# Minibinder design against a Thiothrix Uma2 family endonuclease

Target, a Uma2 family endonuclease from Thiothrix (possibly a single domain of it): MSAATLPNTASEPEEKLITADELFAMADTSGFELIRGQLHPMPPTGYEHGETESDIAFCLKSFVRQQNLGKVMTGEVGMYIRRAPDSVRAADVLFISHQRLQQVQSKSYLDVAPELVVEVLSPRDSWVDMAEKLEDYFSIGVVQVWFANPRNKTLQVFTSVTDSVLLRGEERVPTIPFLPGFTLNVSDIYN

Starting binder, 91 residues: MSRREREARRAELEWLAEQAEETLVEIRERMREEGTRDGEPGARSLYVFLQVAGLSDEGSEDFRIMASAMSPEAREELEAYLRIYRRAAAR

Structure prediction before any mutation:
Amino acid sequence: MSAATLPNTASEPEEKLITADELFAMADTSGFELIRGQLHPMPPTGYEHGETESDIAFCLKSFVRQQNLGKVMTGEVGMYIRRAPDSVRAADVLFISHQRLQQVQSKSYLDVAPELVVEVLSPRDSWVDMAEKLEDYFSIGVVQVWFANPRNKTLQVFTSVTDSVLLRGEERVPTIPFLPGFTLNVSDIYN
Amino acid sequence: MSRREREARRAELEWLAEQAEETLVEIRERMREEGTRDGEPGARSLYVFLQVAGLSDEGSEDFRIMASAMSPEAREELEAYLRIYRRAAAR
């Protein structure tokens, strides 16, 4: 046996573009987003990510339930973003008002934008992807996007793709029109 | 600021320089894959990174420390993207 084989280093993506309908029809859809027709895995998160996500969800859900304003959801809830090529994003935490929730017609992913999406950052996140995610959320009618960064214990509150405030320590999230009376100090989510 | 705090901040800024360089690589790769020379999406990505990092003030000492930890080529590329961002934002 003496075959000298030159290494073939050519490597290319072999994936066909996948539609949102194909994603939903898959037997096991957990742990994936669809980004421009390509499946992107979402592996298990680190414990600081989970702790921060839980604290934010608790603060929001406690207030939202008490005031009966809508629903707070976690668990990487899918949202339809666009077609051709299809994108479906999964949010860490979201708030959707009763008014918007009543407009949902889908039985699967949300087809109506929530007012608030929260993304907890992890060291594995691509900033190109996070920026695109921000644009995607605003494009469907999300009102605010929060980036919570456990690494430096900050909260960035975006009111548009180009407008945001960076908060830390005892700084307070600005008044939120769709959550009247809600207050949160950044230190409350990084205890 | 205590010595311990200054050391921690410098280490964070050096790590952020690595993140900036990785982001520049990804921007180039994404543009190549899409067959485009449009730099505006990549410029937005870098600005979002800088906003979340607390480095959106290019005149700040922290920005200068972070930028000095980057290679000269990467620093020049970052600055070119920030010019693209500023022009787009002025529209």
């Amino acid at each position: 046996m003496s075959a000298a084989t030159l290494p073939n280093t050519a490597s290319e993506p072999e994936e066909k573009l996948i539609t949102a309908d194909e994603l939903f029809a898959m037997a096991d859809t957990s742990g994936f987003e669809l980004i421009r027709g390509q499946l992107h895995p979402m592996p298990p998160t680190g414990y600081e990510h989970g702790e921060t996500e839980s604290d934010i969800a608790f603060c929001l859900k406690s207030f939202v339930r008490q005031q009966n304003l809508g629903k707070v959801m976690t668990g990487e809830v899918g949202m339809y973003i666009r077609r051709a090529p299809d994108s479906v994003r999964a949010a860490d935490v979201l708030f959707i008002s009763h008014q918007r929730l009543q407009q949902v017609q889908s039985k699967s992913y949300l087809d109506v934008a929530p007012e608030l999406v929260v993304e907890v950052l992890s060291p594995r996140d691509s900033w190109v992807d996070m920026a695109e995610k921000l644009e995607d959320y605003f494009s469907i009618g999300v009102v605010q996007v929060w980036f919570a960064n456990p690494r430096n214990k900050t909260l960035q509150v975006f009111t548009s793709v180009t407008d945001s405030v960076l908060l830390r320590g005892e700084e307070r999230v600005p008044t939120i029109p769709f959550l009247p009376g809600f207050t949160l100090n950044v230190s409350d989510i990084y205890n | 600021m205590s010595r311990r705090e200054r050391e921690a901040r410098r280490a964070e800024l050096e790590w952020l320089a690595e993140q900036a360089e990785e982001t520049l690589v990804e921007i180039r790769e994404r543009m190549r894959e899409e067959g485009t020379r449009d730099g505006e999406p990549g410029a937005r990505s870098l600005y979002v990174f800088l906003q979340v990092a607390g480095l959106s003030d290019e005149g700040s000492e922290d920005f200068r420390i972070m930028a000095s930890a980057m290679s000269p080529e990467a620093r020049e590329e970052l600055e070119a993207y920030l010019r693209i961002y500023r022009r787009a934002a002025a529209r």

The site combined a target helix bearing W127, V128, A131, E132 and E135 with strands bearing Q156, F158 and S164, plus nearby loops. From the binder's first helix, W15 lay against target R151, E26 hydrogen-bonded to S126, and R30 paired with E132. From its second, V48, F49 and V52 gathered around target W127, R44 paired with E135, and Q51 hydrogen-bonded to S164.

All structures here came from modelling, and all effects on binding were predicted from those models, not measured. Each trial was compared with the template, the best design up to that point.

## 1. E12R + R44D

E12R + R44D scored far below the template, and no reliable pose emerged. Binder R44 had formed a salt bridge with target E135, so aspartate probably turned attraction into repulsion. E12, which only grazed target N152, also reversed its charge and may have contributed.

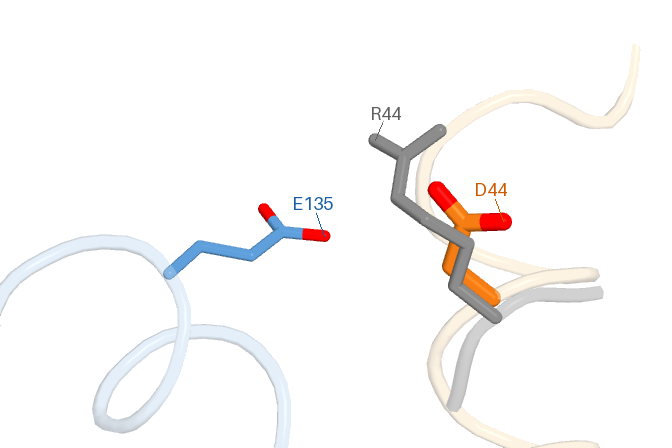
R44D near target E135, with the variant laid onto the earlier pose, the old side chain gray, the new one orange and target residues blue. Throughout, dashed lines are the polar contacts of just the one model drawn; the text follows the consensus of the predictions, so the two can differ.

## 2. V48A + A90R

Predicted affinity was much lower with V48A + A90R. Binder V48 had touched target W127 and A131, but the smaller alanine reached only A131, and Q51 lost its hydrogen bond to S164. Position 90 stayed clear of the target, so thinner packing at 48 was the likelier cause in this pose.

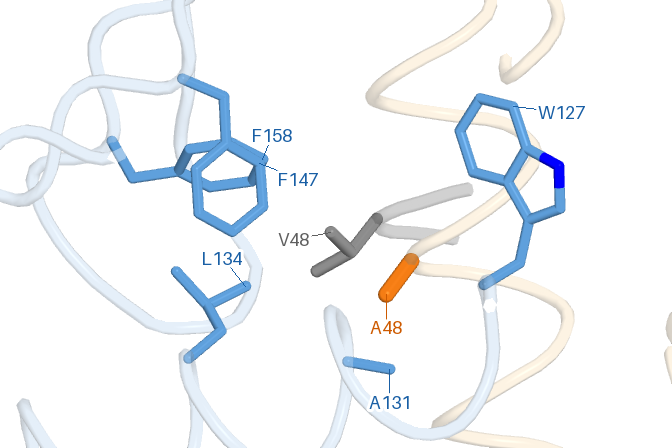
V48A with target W127, A131, L134, F147 and F158.

## 3. E12N + F49L + V52L + Y85F

E12N + F49L + V52L + Y85F came out far behind in the prediction, without a dependable pose. Binder E12 and Y85 had been peripheral, whereas F49 and V52 both rested on target W127. Reshaping both may have spoiled that fit, though the four replacements could not be separated.

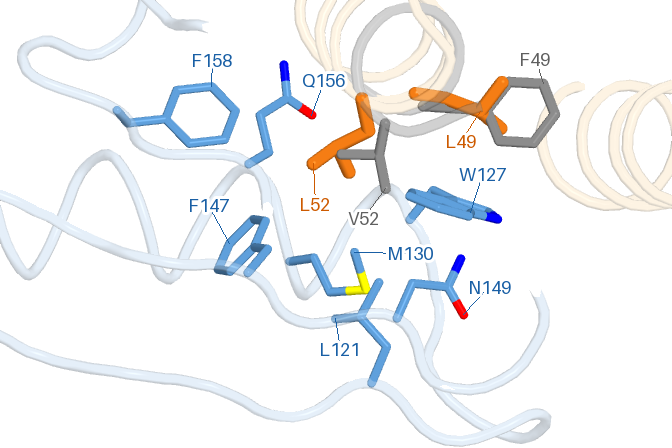
V52L and F49L among target W127, M130, F147, Q156 and F158.

## 4. E26S + R30E + R44Y + Y85T

E26S + R30E + R44Y + Y85T scored below the template. Binder Y44 lay against target A131, E135 and V161 and hydrogen-bonded to the V161 backbone, but gave up the E135 salt bridge. S26 lost the bond to target S126, and T85 made no lasting contact. E30 paired with the binder's own R36 while facing the like charge of target E132. Making the binder more negative beside this acidic helix plausibly outweighed the new contacts.

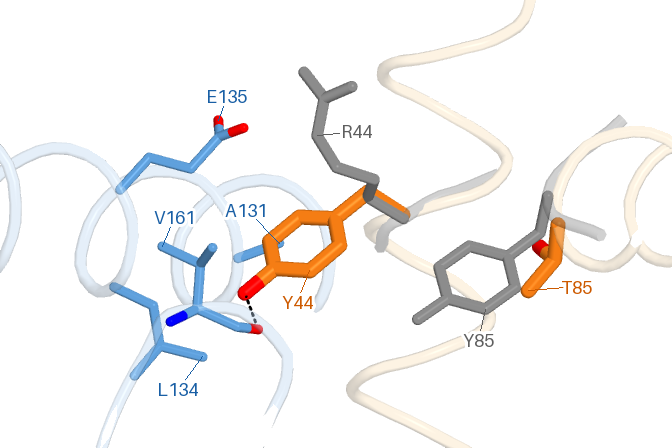
R44Y and Y85T with target A131, L134, E135 and V161, the old binder laid onto the new pose.

## 5. V48A + V52L

With V48A + V52L, predicted affinity fell far below the template's. Binder L52 kept target W127 and F158 and traded Q156 for F147. As in trial 2, A48 let go of W127 and Q51 lost its bond to S164, suggesting that this pose depended on valine's bulk at 48.

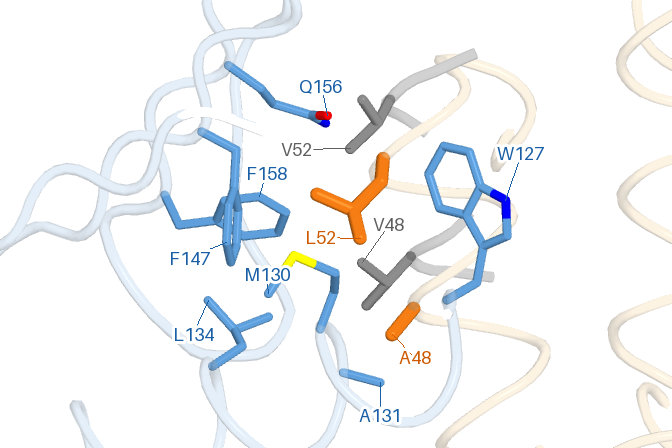
V52L and V48A with target W127, A131, F147, Q156 and F158.

## 6. T23W + F49W

T23W + F49W fell far behind in the prediction and could not be placed with confidence. Binder T23 had skimmed target W127 and V128, and F49 already sat against W127. Two large indole rings may have overcrowded that space.

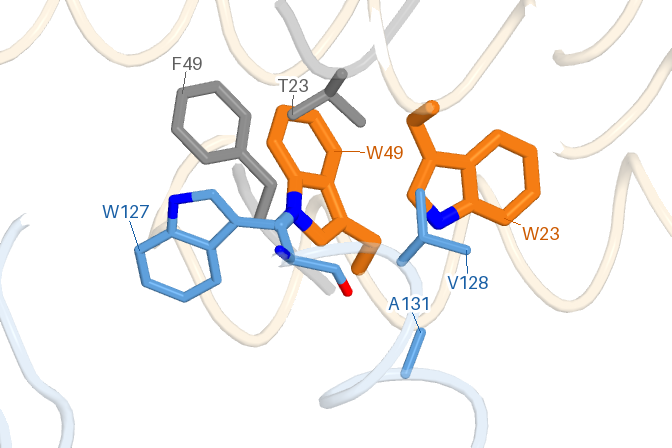
T23W and F49W beside target W127, V128 and A131.

## 7. T23N + V52L

Predicted affinity was lower for T23N + V52L. Binder N23 settled against target W127, Q19 gained a hydrogen bond to it, and L52 added F147 to the valine's partners. R44 lost its packing against E135. The contacts did not readily explain the drop, although burying a polar amide beside W127 could have been costly.

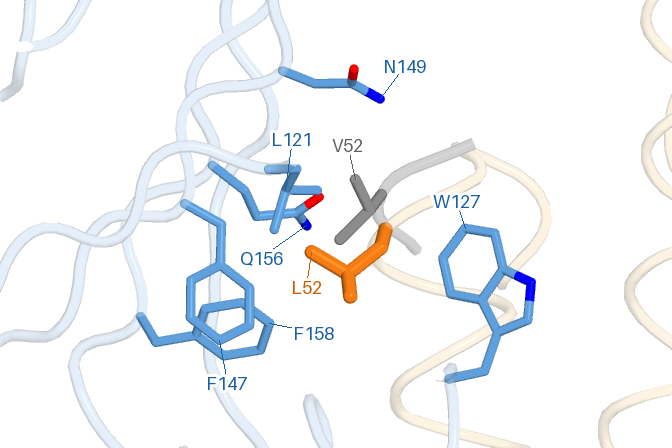
V52L among target L121, W127, F147, N149, Q156 and F158.

## 8. E26W + V52L

E26W + V52L came out ahead in the prediction and became the template. Binder E26 had bonded to target S126 and touched V128. Tryptophan instead spread across V128, A131, E132 and E135 and hydrogen-bonded to E132, offering the acidic helix a broad surface and a donor in place of a negative charge.

The pose shifted. Binder L52 now met target L121 and Q156, with a backbone hydrogen bond to N152. W15 moved from R151 to R124 and D125, L16 reached W127, and R44 left E135. Since V52L had appeared only in lower-scoring variants before, W26 probably drove the change, though it was never tested alone.

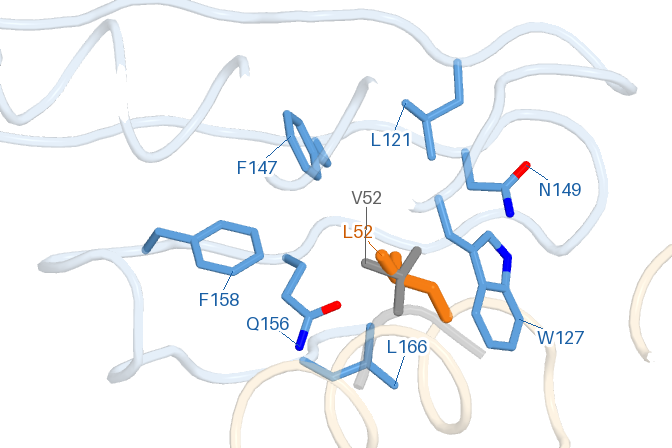
V52L with target L121, W127, F147, Q156, F158 and L166.

## 9. T23L + E29D

T23L + E29D scored above the template, and both were carried forward. Binder L23 pressed against target W127, which threonine had only brushed, while position 29 had no steady target contact before or after. Leucine was therefore the likelier contributor. Asparagine had also reached W127 in the earlier pose, but a nonpolar, helix-friendly side chain should suit the ring better.

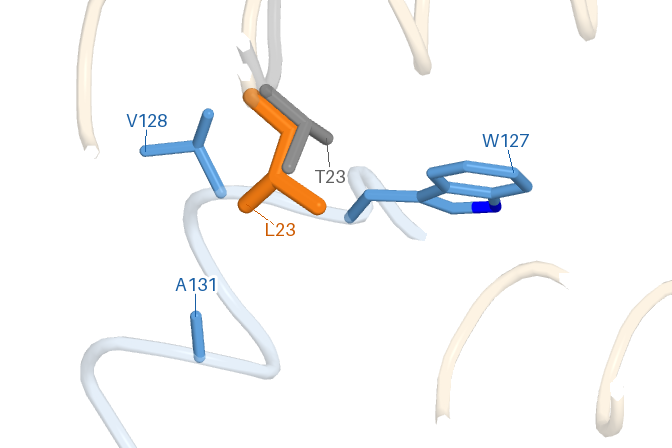
T23L beside target W127, V128 and A131.

## 10. Y47H + A53M

Y47H + A53M left predicted affinity about the same, and neither was kept. Binder M53 extended onto target W127, which alanine had scarcely reached, and position 47 remained without a partner. Binder R9 also came near target R151, a like-charge approach that may have offset the added packing.

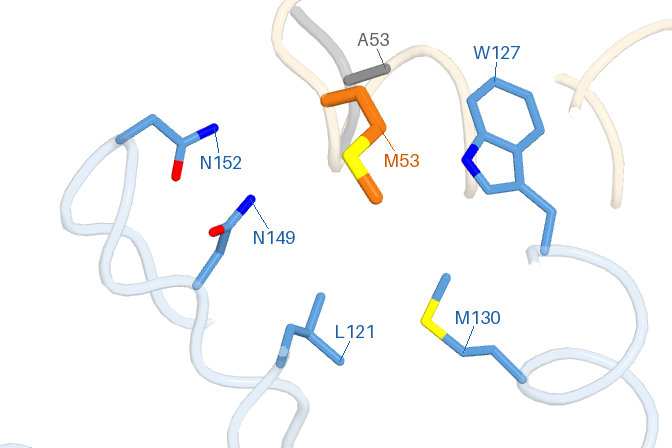
A53M with target L121, W127, M130, N149 and N152.

## 11. E33R + L46I

E33R + L46I scored level with the template, which was retained. Binder R33 gained a salt bridge to target E135, and R44 gained one to D163. However, binder E34 moved near E135, I46 only grazed W127, and L50 lost contact with that ring. These changes may have cancelled, and exposed salt bridges often add little.

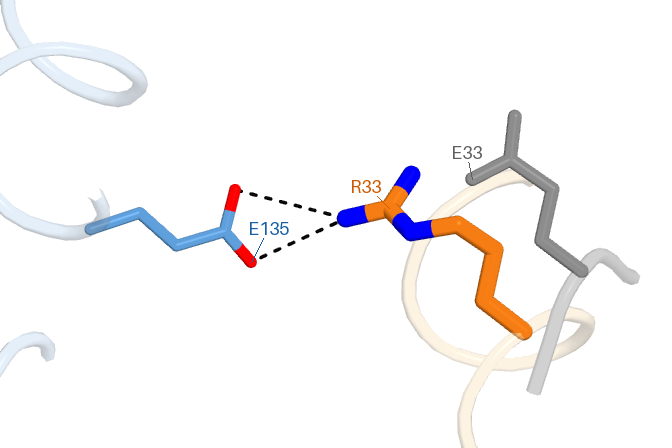
E33R near target E135.

## 12. L16V + Q51Y

The prediction put L16V + Q51Y behind the template. Binder Q51 had hydrogen-bonded to target Q156 and leaned on L166, and tyrosine preserved only the L166 contact. V16 still touched W127, but binder A20 no longer did. Either the missing bond or valine, which is shorter and less suited to a helix, could have accounted for the loss.

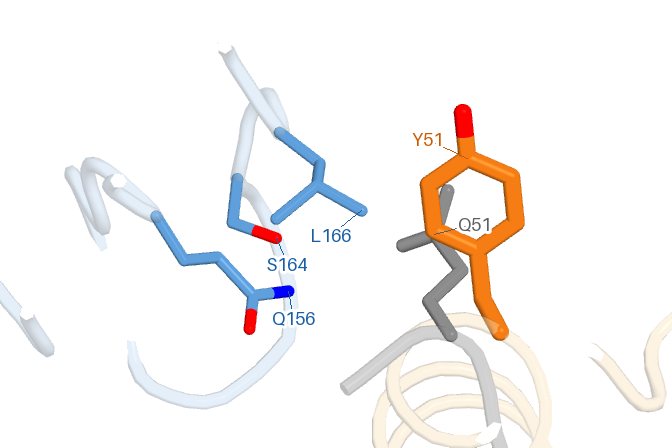
Q51Y with target Q156, S164 and L166.

## 13. P41E + S45Q

Predicted affinity was essentially unchanged by P41E + S45Q, so the template stood. Binder positions 41 and 45 remained at the fringe of the target loop around T162, with Q45 also brushing E135. Q51 lost its bond to target Q156. The new side chains apparently found too little to grip.

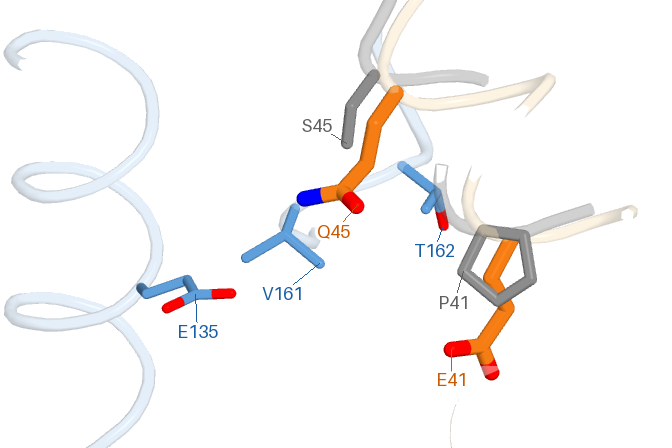
S45Q and P41E near target E135, V161 and T162.

## 14. W15S + Q51M

W15S + Q51M scored far below the template and yielded no trustworthy pose. Binder W15 had covered target R124 and D125, a surface that serine was too small to span. Methionine could not reproduce Q51's hydrogen bond to Q156. That bond had vanished at no net cost in trial 13, so losing the tryptophan may have mattered more.

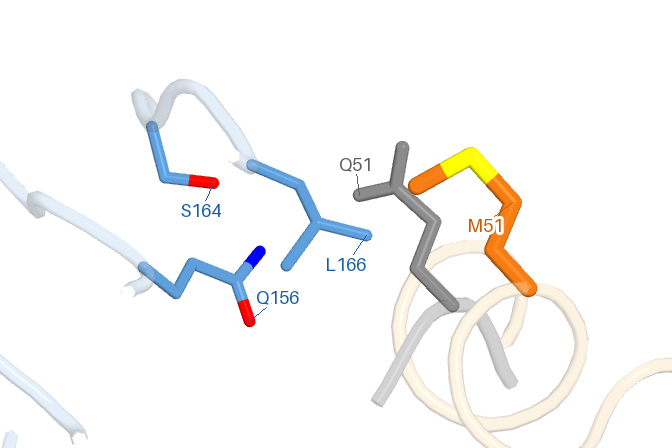
Q51M with target Q156, S164 and L166.

## 15. P41E + S45Q + V48A + A53M

Predicted affinity was higher with P41E + S45Q + V48A + A53M, and all four entered the template. Binder A48 kept the valine's contact with target F158 and added a backbone hydrogen bond to Q156. E41 and Q45 now rested on T162, M53 lay against W127, and R44 paired with D163.

V48A had accompanied large losses when position 48 faced the target helix. Since trial 8 it had faced the strands, where a smaller side chain may have let the binder approach more closely. The other three replacements had appeared in neutral trials, which hinted at such a role for alanine, but the gain could be credited only to the combination.

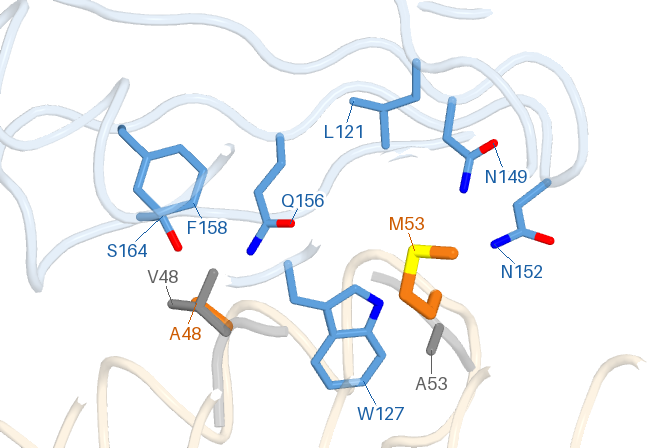
V48A and A53M with target L121, W127, N152, Q156 and F158.

## 16. E12A + Q45E

E12A + Q45E came out behind in the prediction. Alanine removed binder E12's salt bridge to target R151. The binder adopted a different pose, with E45 leaving T162 to touch S126 and V128 and hydrogen-bond to S126 and the W127 backbone. Either replacement might have unsettled the previous arrangement.

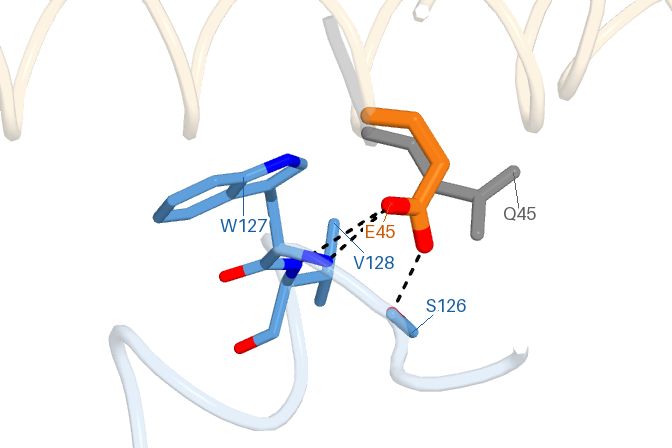
Q45E with target S126, W127 and V128, the old binder laid onto the new pose.

## 17. R30F + M53K

R30F + M53K scored below the template. Binder F30 touched target E135 but could not replace arginine's salt bridge. K53 still lay along W127, bringing a charge to a largely nonpolar patch, and L52 lost contact with F147. Both replacements plausibly matched their surroundings less well.

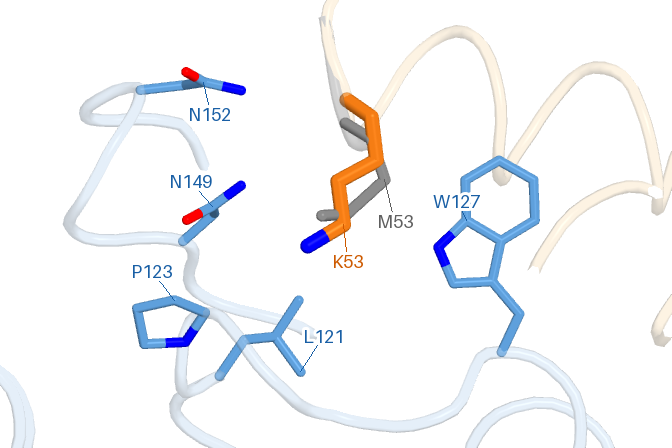
M53K with target L121, P123, W127, N149 and N152.

## The final design and what the target wants

The best design came from trial 15 and carried T23L + E26W + E29D + P41E + S45Q + V48A + V52L + A53M. It scored far above the start, with a confidently modelled interface.

Final sequence: MSRREREARRAELEWLAEQAEELLVWIRDRMREEGTRDGEEGARQLYAFLQLMGLSDEGSEDFRIMASAMSPEAREELEAYLRIYRRAAAR

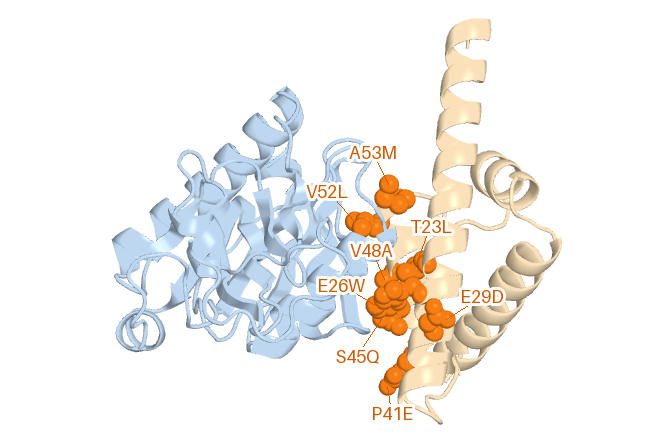
The whole final complex, with the target pale blue, the binder pale orange and side chains that differ from the start as orange spheres.

The predictions favored enclosing target W127 with mostly nonpolar side chains: binder L16, A20, L23, F49, L50 and M53, with Q19 bonding to its backbone. Beside this core, they favored a broad aromatic donor at binder 26 over target V128 to E135, and retaining W15 against R124. Along the strands, the preferred arrangement had a small residue at binder 48 against target F158, glutamine at 51 beside L166, and leucine at 52 among L121, M130 and F147. Alanine at 48 and leucine at 52 were favored only in the shifted pose.

At the rim, the predictions favored keeping complementary charges: binder E12 with target R151, R30 with E135, and R44 with D163. They argued against acidic residues facing E132 or E135, tryptophans at both 23 and 49, polar replacements at 23 or 53, and shrinking W15. Because every replacement was tested alongside others, these preferences remain inferences, specific to the pose in which they appeared.